Mutating a nanobody against a cyanobacterial MpsC domain protein

The target was a Na+-translocating membrane potential-generating system MpsC domain-containing protein from Cyanobacteriota, possibly a single domain of the full protein. Its binding site combined the acidic end of a helix with nonpolar residues from nearby helices and loops.

Target sequence: MEIPKPTKGQLERNLSQRIQGLYRSYLESQPAEVACQIFDNKIAIVLDNFMTRPVQLLAEQGKRELAQQVRFNLNKALEPQLKALIEEVVGVPVIDWLSDAKLESGHIGTIAILAATPELGQEASTTAVKSEKAIADGDE

Starting nanobody (VHH) sequence: QVQLVESGGALVQPGGSLRLSCAASGFTISGKYMRWYRQAPGKEREWVAGMSSDRLVTSYEDSVKGRFTISRDDARNTVYLQMNSLKPEDTAVYYCNVAKLGDYWGQGTQVTVSS

In silico complex, binder last:
């Protein structure tokens, strides 16, 4: 049986969800938002407002510089797992990793460069013909 | 013991086809990112093809795209590489690899494309 290839958007949403899950699993905390965009052989990843409870507590205590250091180092420590996760999801090795963080804003921006462009399906069609019977609205 | 055994390499003429197999033991390939690499004499090992852990995405190095196809049979714990329209530049030892077991490489299988 053929397994349909994901569209670009489906793969991007899958990455965002899996990255959220990675942070929950390893740090019991997650970014407020993870945005992923695949273009050519690259993936742009932006994490918004990522805080763990210890980091948040330090920030609330006015220890902003320490909180920022802890947050940055925790994120760096997860990079190998994040690269591996990306490779598992897109099926292509990550051959370069360009990342920076704005400690005061809580943003972390990354460009992952891939060894090739992932093969993607065309956008999942919502115009799938109500073929004959398949109108079985199996939606939901 | 974790083991990856490649087979199917041969001497073929340009334009020919080969199908490589990679039998895995000691772990299951289900749910894993499976990939093929190759290494020509005097060169670094280079990635050739990969299949995502959920099997939905396949990807290929540019020089083999359209000619090579990766597939897998989880029930047989085996990964395949179908190689068509082979060129002398494809001559190399071919290895399969599991991303999370990156230090495990088998003996590989020699593919030689020559007149």
């Amino acid at each position: 049986m053929e397994i349909p290839k994901p569209t670009k958007g489906q793969l991007e949403r899958n990455l965002s969800q899996r990255i959220q899950g990675l942070y929950r699993s390893y740090l019991e905390s997650q970014p407020a938002e993870v945005a992923c965009q695949i273009f050519d052989n690259k993936i742009a990843i932006v994490l918004d407002n990522f805080m763990t409870r210890p980091v948040q507590l330090l920030a609330e205590q006015g220890k902003r510089e320490l909180a920022q250091q802890v947050r940055f180092n925790l994120n760096k420590a997860l990079e190998p797992q994040l690269k591996a996760l990306i490779e598992e999801v897109v099926g292509v090795p990550v051959i370069d990793w360009l990342s920076d963080a704005k400690l005061e804003s809580g943003h972390i921006g990354t460009i992952a460069i891939l060894a090739a462009t992932p093969e993607l399906g065309q956008e999942a069609s919502t115009t799938a013909v109500k073929s004959e019977k398949a109108i079985a609205d199996g939606d939901e | 013991q974790v083991q990856l055994v490649e087979s199917g390499g041969a001497l073929v003429q340009p334009g020919g086809s080969l199908r490589l197999s990679c039998a895995a033991s000691g772990f299951t390939i289900s749910g894993k990112y499976m990939r093929w690499y190759r290494q020509a004499p005097g060169k670094e090992r280079e990635w050739v093809a990969g299949m995502s852990s959920d099997r939905l995405v396949t990807s290929y190095e540019d020089s083999v795209k359209g000619r090579f196809t990766i597939s897998r049979d989880d029930a047989r714990n085996t990964v395949y590489l179908q190689m068509n329209s082979l060129k002398p530049e494809d001559t190399a030892v071919y290895y399969c690899n599991v991303a999370k077991l990156g230090d495990y490489w088998g003996q590989g299988t020699q593919v030689t494309v020559s007149s």

Residues are numbered sequentially along each chain, without an antibody numbering scheme. At the start, binder Y33, R35, S53 and K100 met the target's helical glutamates E87 and E88. Framework W47 lay against target V92, P93, A115 and A116, while binder residues 56 to 60 ran past target I3, P6, V90 and E119. All structures and binding effects described here were predicted by computation, and none was measured in a laboratory.

1. The mutation V57→T changed a CDR2 valine that rested against target P6, L11, V90 and P118. The variant ranked lower than the starting design and was dropped. No reliable binding pose emerged. Threonine resembles valine in shape, so the likely cost was placing a hydroxyl group in nonpolar surroundings.

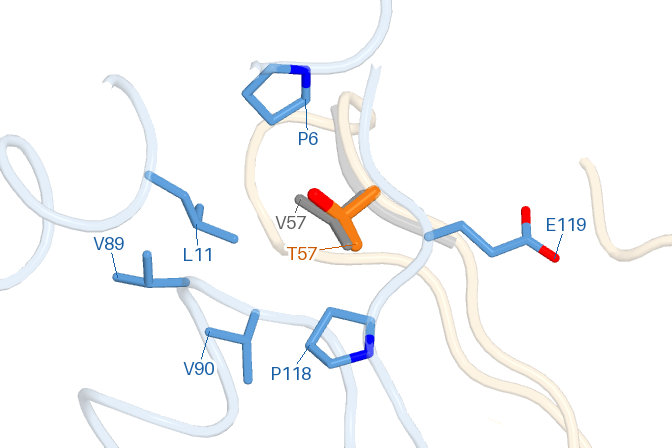
Binder V57→T, with the old side chain in gray, the new one in orange, and target residues including P6, L11, V90 and P118 in blue. These views use one predicted model apiece and draw its polar contacts as dashes; the text goes by what most predictions agree on, which may be fewer bonds.

2. Y33→H, L56→M and V57→H were made together. In CDR1, Y33 had touched target E87, E88, G91 and V92, while L56 had met target I3 and P6, and V57 had occupied its nonpolar patch. This variant was expected to be a far weaker binder than the start. It could not be placed confidently on the target. A polar ring at position 57 was a plausible cause, but the mutations were not separated.

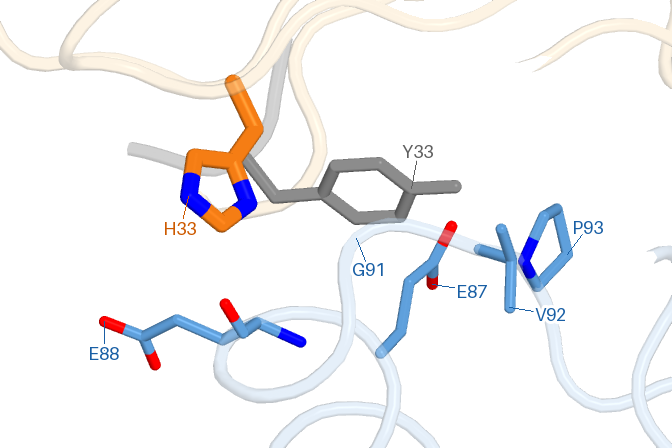
Binder Y33→H beside target E87, E88, G91, V92 and P93.

3. A99→P altered a CDR3 residue that had no consistent contact with the target. The mutation was predicted to stabilize the complex, and the variant became the best design so far. Proline made no steady contact either, so contacts did not explain the gain. Its ring restricts the backbone and may have held the loop in a favorable shape.

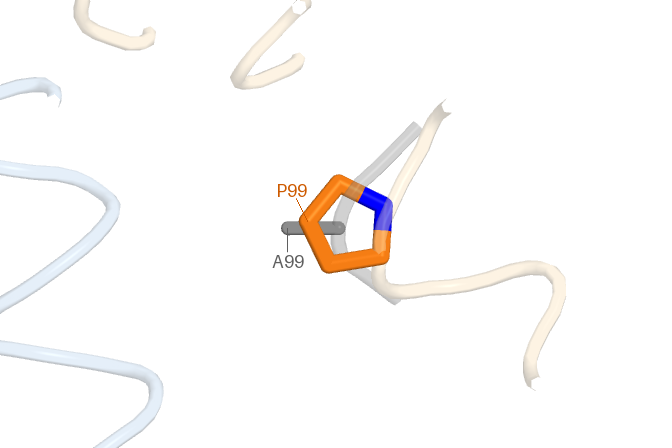
Binder A99→P, with no target residue near enough to be drawn.

4. The next variant combined Y33→H, R35→Y and S59→Q. In the best design so far, Y33 covered the helix end, R35 only grazed target E87 and P93, and S59 brushed the target loops around V92 and P118. The variant ranked about the same and was not kept. H33 retained target E87 and E88 but lost G91 and V92. Y35 hydrogen-bonded to target E87 and the backbone of V92, and Q59 to the backbone of target V90 and E119. These gains may have been offset, since V57 lost target V90 and P118, and T58 lost its backbone hydrogen bond to target E119.

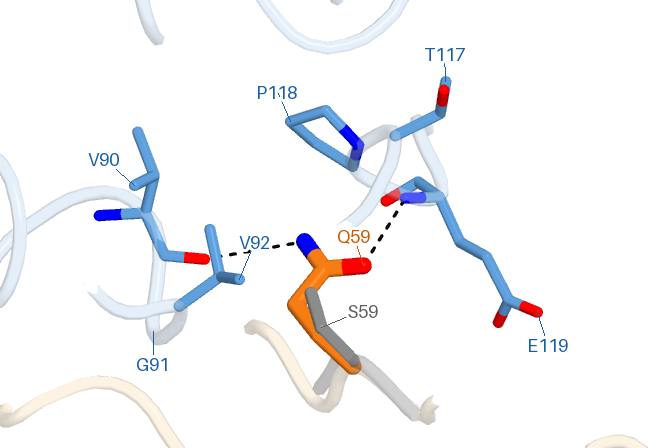
Binder S59→Q among target V90, G91, V92, P118 and E119.

5. S52→A removed the hydroxyl from a CDR2 serine in light contact with target residues E88 to G91. It was predicted to destabilize the complex. Alanine kept the same light contacts. Elsewhere, T58 gained a hydrogen bond to target K5 and K100 settled against target E88, but V57 lost target P118. The serine may have helped to position CDR2.

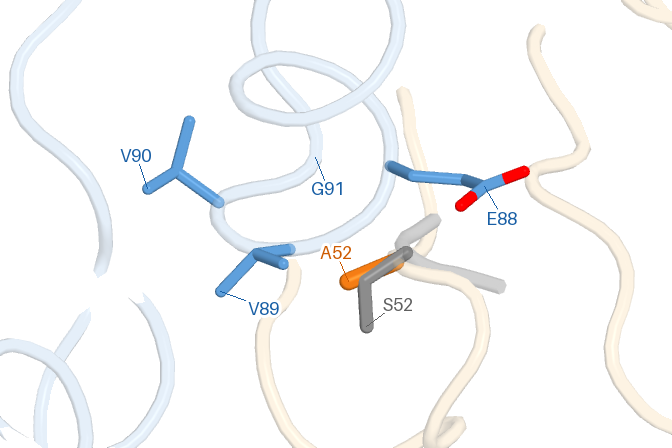
Binder S52→A next to target E88, V89, V90 and G91.

6. Y33→T replaced the ring that lay across target E87, E88, G91 and V92. The variant ranked far lower than the best design so far, and its pose was uncertain. Threonine was probably too short to cover the end of the helix and the turn after it.

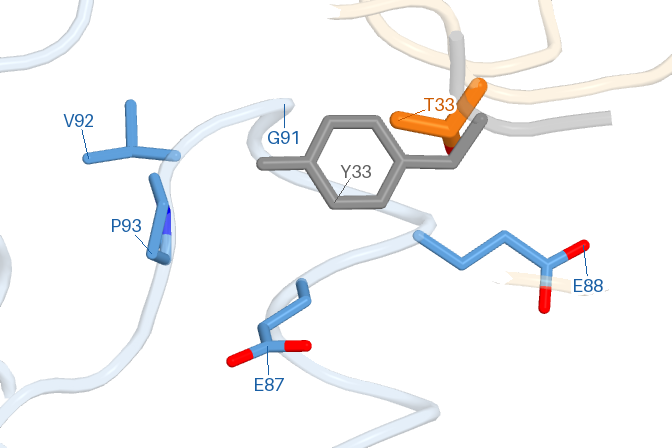
Binder Y33→T facing target E87, E88, G91 and V92.

7. S59→A changed a serine that skimmed target V90 to V92 and T117 to E119. The variant was expected to be a stronger binder, and the mutation was carried forward with A99→P. Alanine sat against target V92, whose nonpolar side chain probably suited a methyl group better than a hydroxyl.

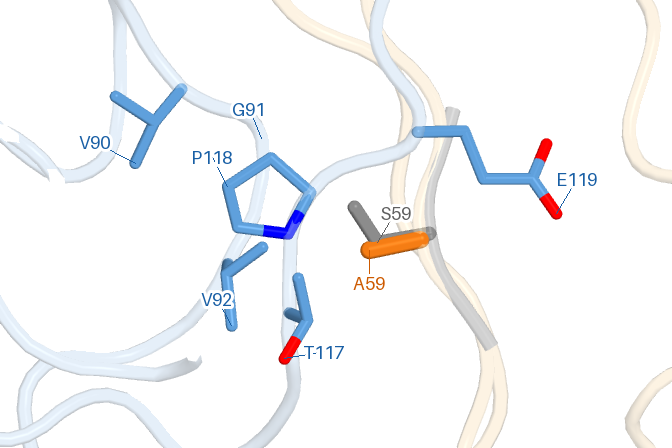
Binder S59→A between target V90 to V92 and T117 to E119.

8. Y33→R, L56→Y and T58→V came together. Y33 had contacted target E87, E88 and G91, L56 had touched target I3 and P6, and T58 had hydrogen-bonded to target E119 through both backbone and side chain. The combination ranked lower. R33 formed salt bridges with E87 and E88 but lost G91, Y56 reached only I3, and V58 kept the backbone bond while giving up the side-chain one. The new charge pairs apparently did not make up for the other changes.

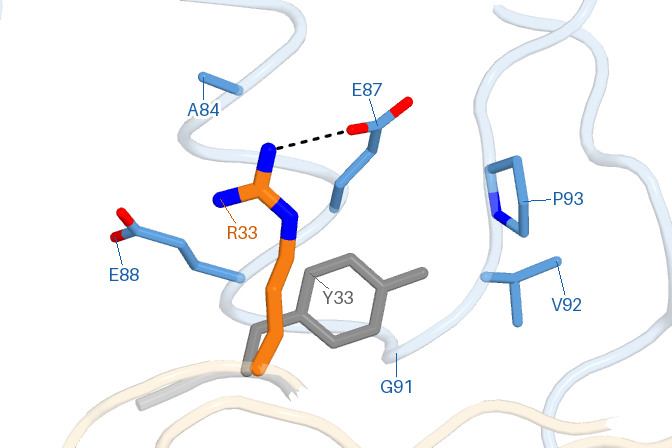
Binder Y33→R near target A84, E87, E88 and G91.

9. L56→I exchanged the leucine touching target I3 and P6 for its isomer. The result was expected to be a weaker binder. Isoleucine touched the same residues, leaving the loss unexplained by contacts. Branching closer to the backbone may have suited this loop less well.

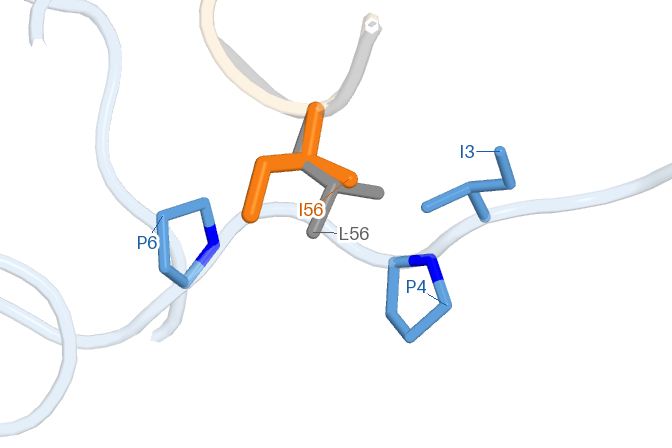
Binder L56→I alongside target I3, P4 and P6.

10. M51→L, S53→D and V57→I all fell in CDR2. M51 had grazed target G91, S53 had hydrogen-bonded to the backbone of target E88, and V57 had met target P6, L11, V90 and P118. Together the mutations were predicted to destabilize the complex. L51 and I57 preserved the earlier contacts. D53 kept the backbone-to-backbone bond and gained a salt bridge with target R18, but brought a negative charge close to E88. That repulsion may have contributed, although no variant isolated it.

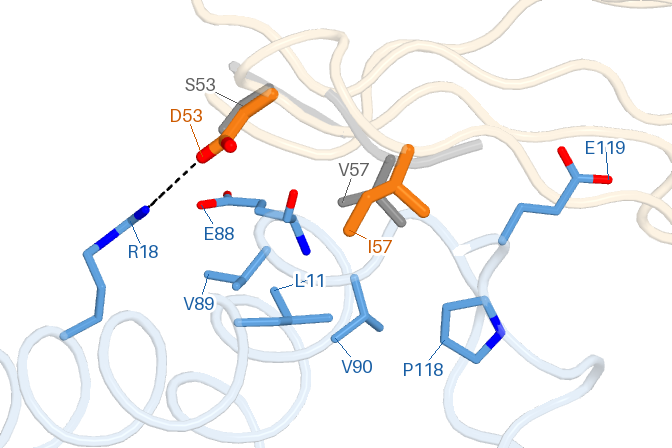
Binder V57→I and S53→D with target L11, R18, E88, V90 and P118.

11. L56→Y was tried alone, again replacing the leucine beside target I3 and P6. The ranking was essentially unchanged, and leucine stayed. Y56 touched only I3, which binder R55 now reached as well, while V57 lost target L11. This tolerance suggested that the loss in variant 8 owed more to the mutations at position 33 or 58.

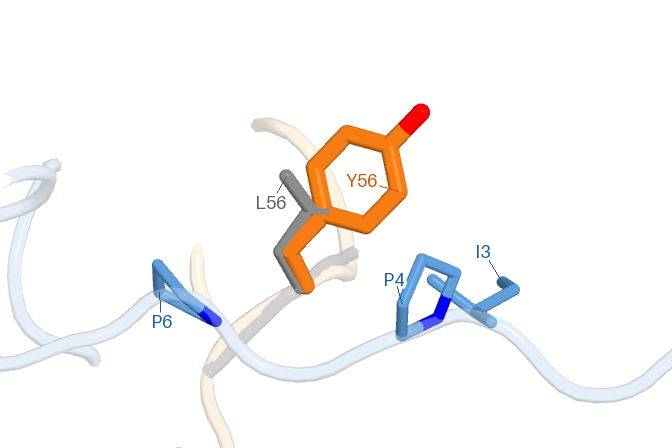
Binder L56→Y near target I3, P4 and P6.

12. V57→F, T58→K and A59→S altered consecutive residues that had engaged, respectively, the target's nonpolar patch around V90, its E119 and its V92. The variant ranked far lower and gave no dependable pose. Phenylalanine may have been too bulky for the patch, and serine reversed the favorable mutation of variant 7, but the share of each was unknown.

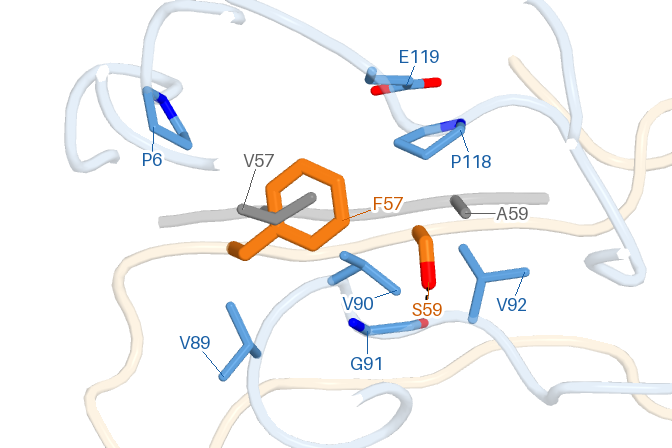
Binder V57→F and A59→S with target P6, V90, V92 and P118.

13. Y33→L, V57→A and A59→L changed the ring over target E87, E88 and G91, the valine in the nonpolar patch, and the methyl group against target V92. They were predicted to destabilize the complex greatly. No trustworthy pose was obtained. All the new side chains were nonpolar, which suggested that size and shape mattered as well as hydrophobicity.

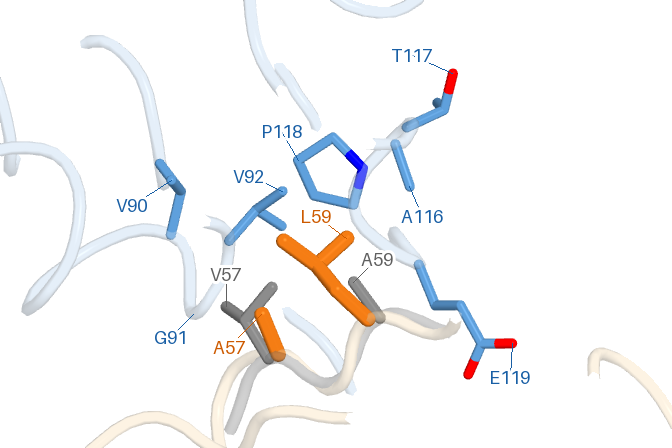
Binder A59→L and V57→A, laid onto the earlier design's pose, with target V90, V92, P118 and E119.

14. R35→N, R55→G and T58→R were combined. In the best design so far, R35 formed a salt bridge with target E87, R55 had no lasting target contact, and T58 hydrogen-bonded to target E119. The variant ranked higher, and all three mutations were carried forward. N35 only brushed target P93, G55 had no steady partner, R58 kept just the backbone bond to E119, and L56 lost target P6. The contacts therefore did not account for the gain. Glycine may have eased the CDR2 turn, or arginine may have complemented the charge of E119, but neither was tested alone.

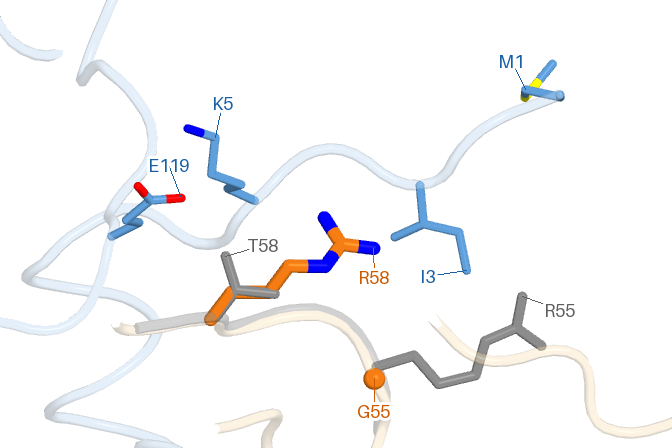
Binder T58→R and R55→G with target M1, I3, K5 and E119.

15. G50→Y put a large ring where glycine had lightly touched target G91. The variant was expected to be a much weaker binder than the best design so far. Its position on the target could not be established with confidence. Most likely there was no room for tyrosine where the two chains approached each other.

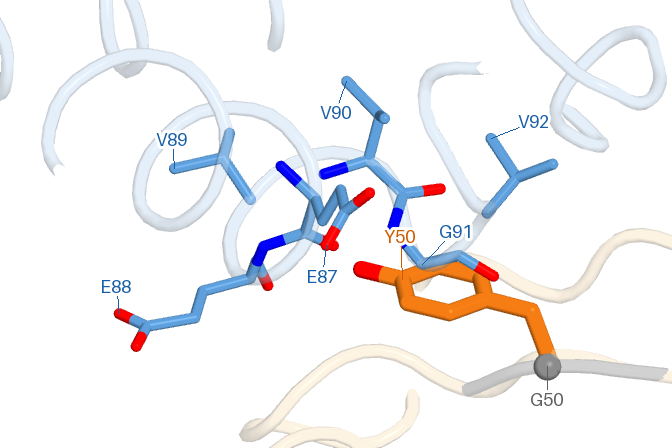
Binder G50→Y, laid onto the earlier design's pose, beside target residues E87 to V92.

16. S53→T added a methyl group to the serine that lay against target E88 and hydrogen-bonded to its backbone. The variant ranked about level with the best design so far, and serine was retained. T53 kept the packing and the backbone-to-backbone bond but lost the side-chain bond, and V57 lost target P118. The side-chain bond therefore seemed dispensable.

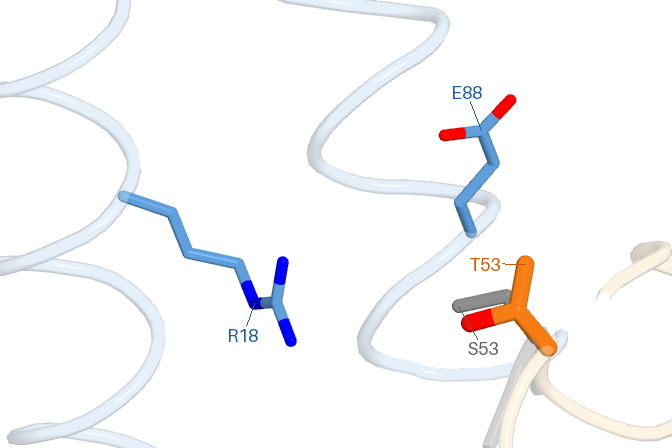
Binder S53→T next to target R18 and E88.

The best design overall was variant 14, which carried R35→N, R55→G, T58→R, S59→A and A99→P. It ranked far higher than the start, and its interface was predicted with confidence.

Final sequence: QVQLVESGGALVQPGGSLRLSCAASGFTISGKYMNWYRQAPGKEREWVAGMSSDGLVRAYEDSVKGRFTISRDDARNTVYLQMNSLKPEDTAVYYCNVPKLGDYWGQGTQVTVSS

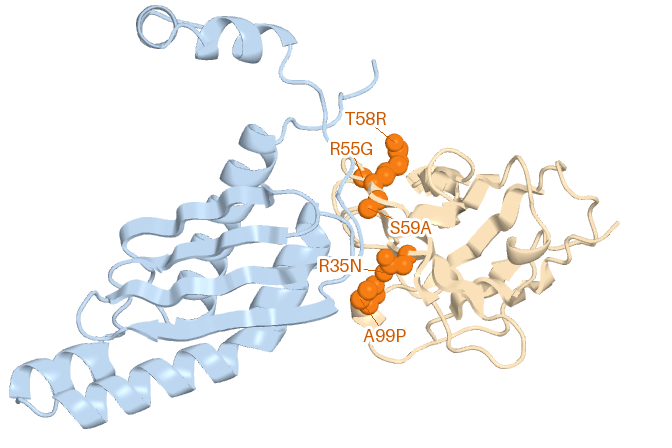
The final complex, with the target in pale blue, the binder in pale orange and the side chains that differ from the start as orange spheres.

The predictions favored a binder that combined well-fitted nonpolar contacts with backbone hydrogen bonds. Binder Y33 covered target E87, E88, G91 and V92, and an aromatic ring appeared to suit that position, with histidine tolerated in one combination. Valine was preferred at position 57, against target P6, L11, V90 and P118: every variant that replaced it ranked lower, though only threonine was tested alone. Alanine was better than serine at position 59, beside target V92. Binder positions 53 and 58 bonded through their backbones to target E88 and E119, with a small neutral side chain suiting 53 and threonine or arginine accepted at 58. Leucine or tyrosine served at position 56 against target I3, and proline was favored at 99 without steady contact. Framework W47 and Y60, never mutated, completed the interface.

The predictions argued against threonine at binder position 33 or 57, a bulky residue at 50, alanine at 52, isoleucine at 56 and, less certainly, a negative charge at 53. Variants that added salt bridges did not rank higher, and the final modelled interface had none, so close fit appeared to matter more than pairing the target's charges.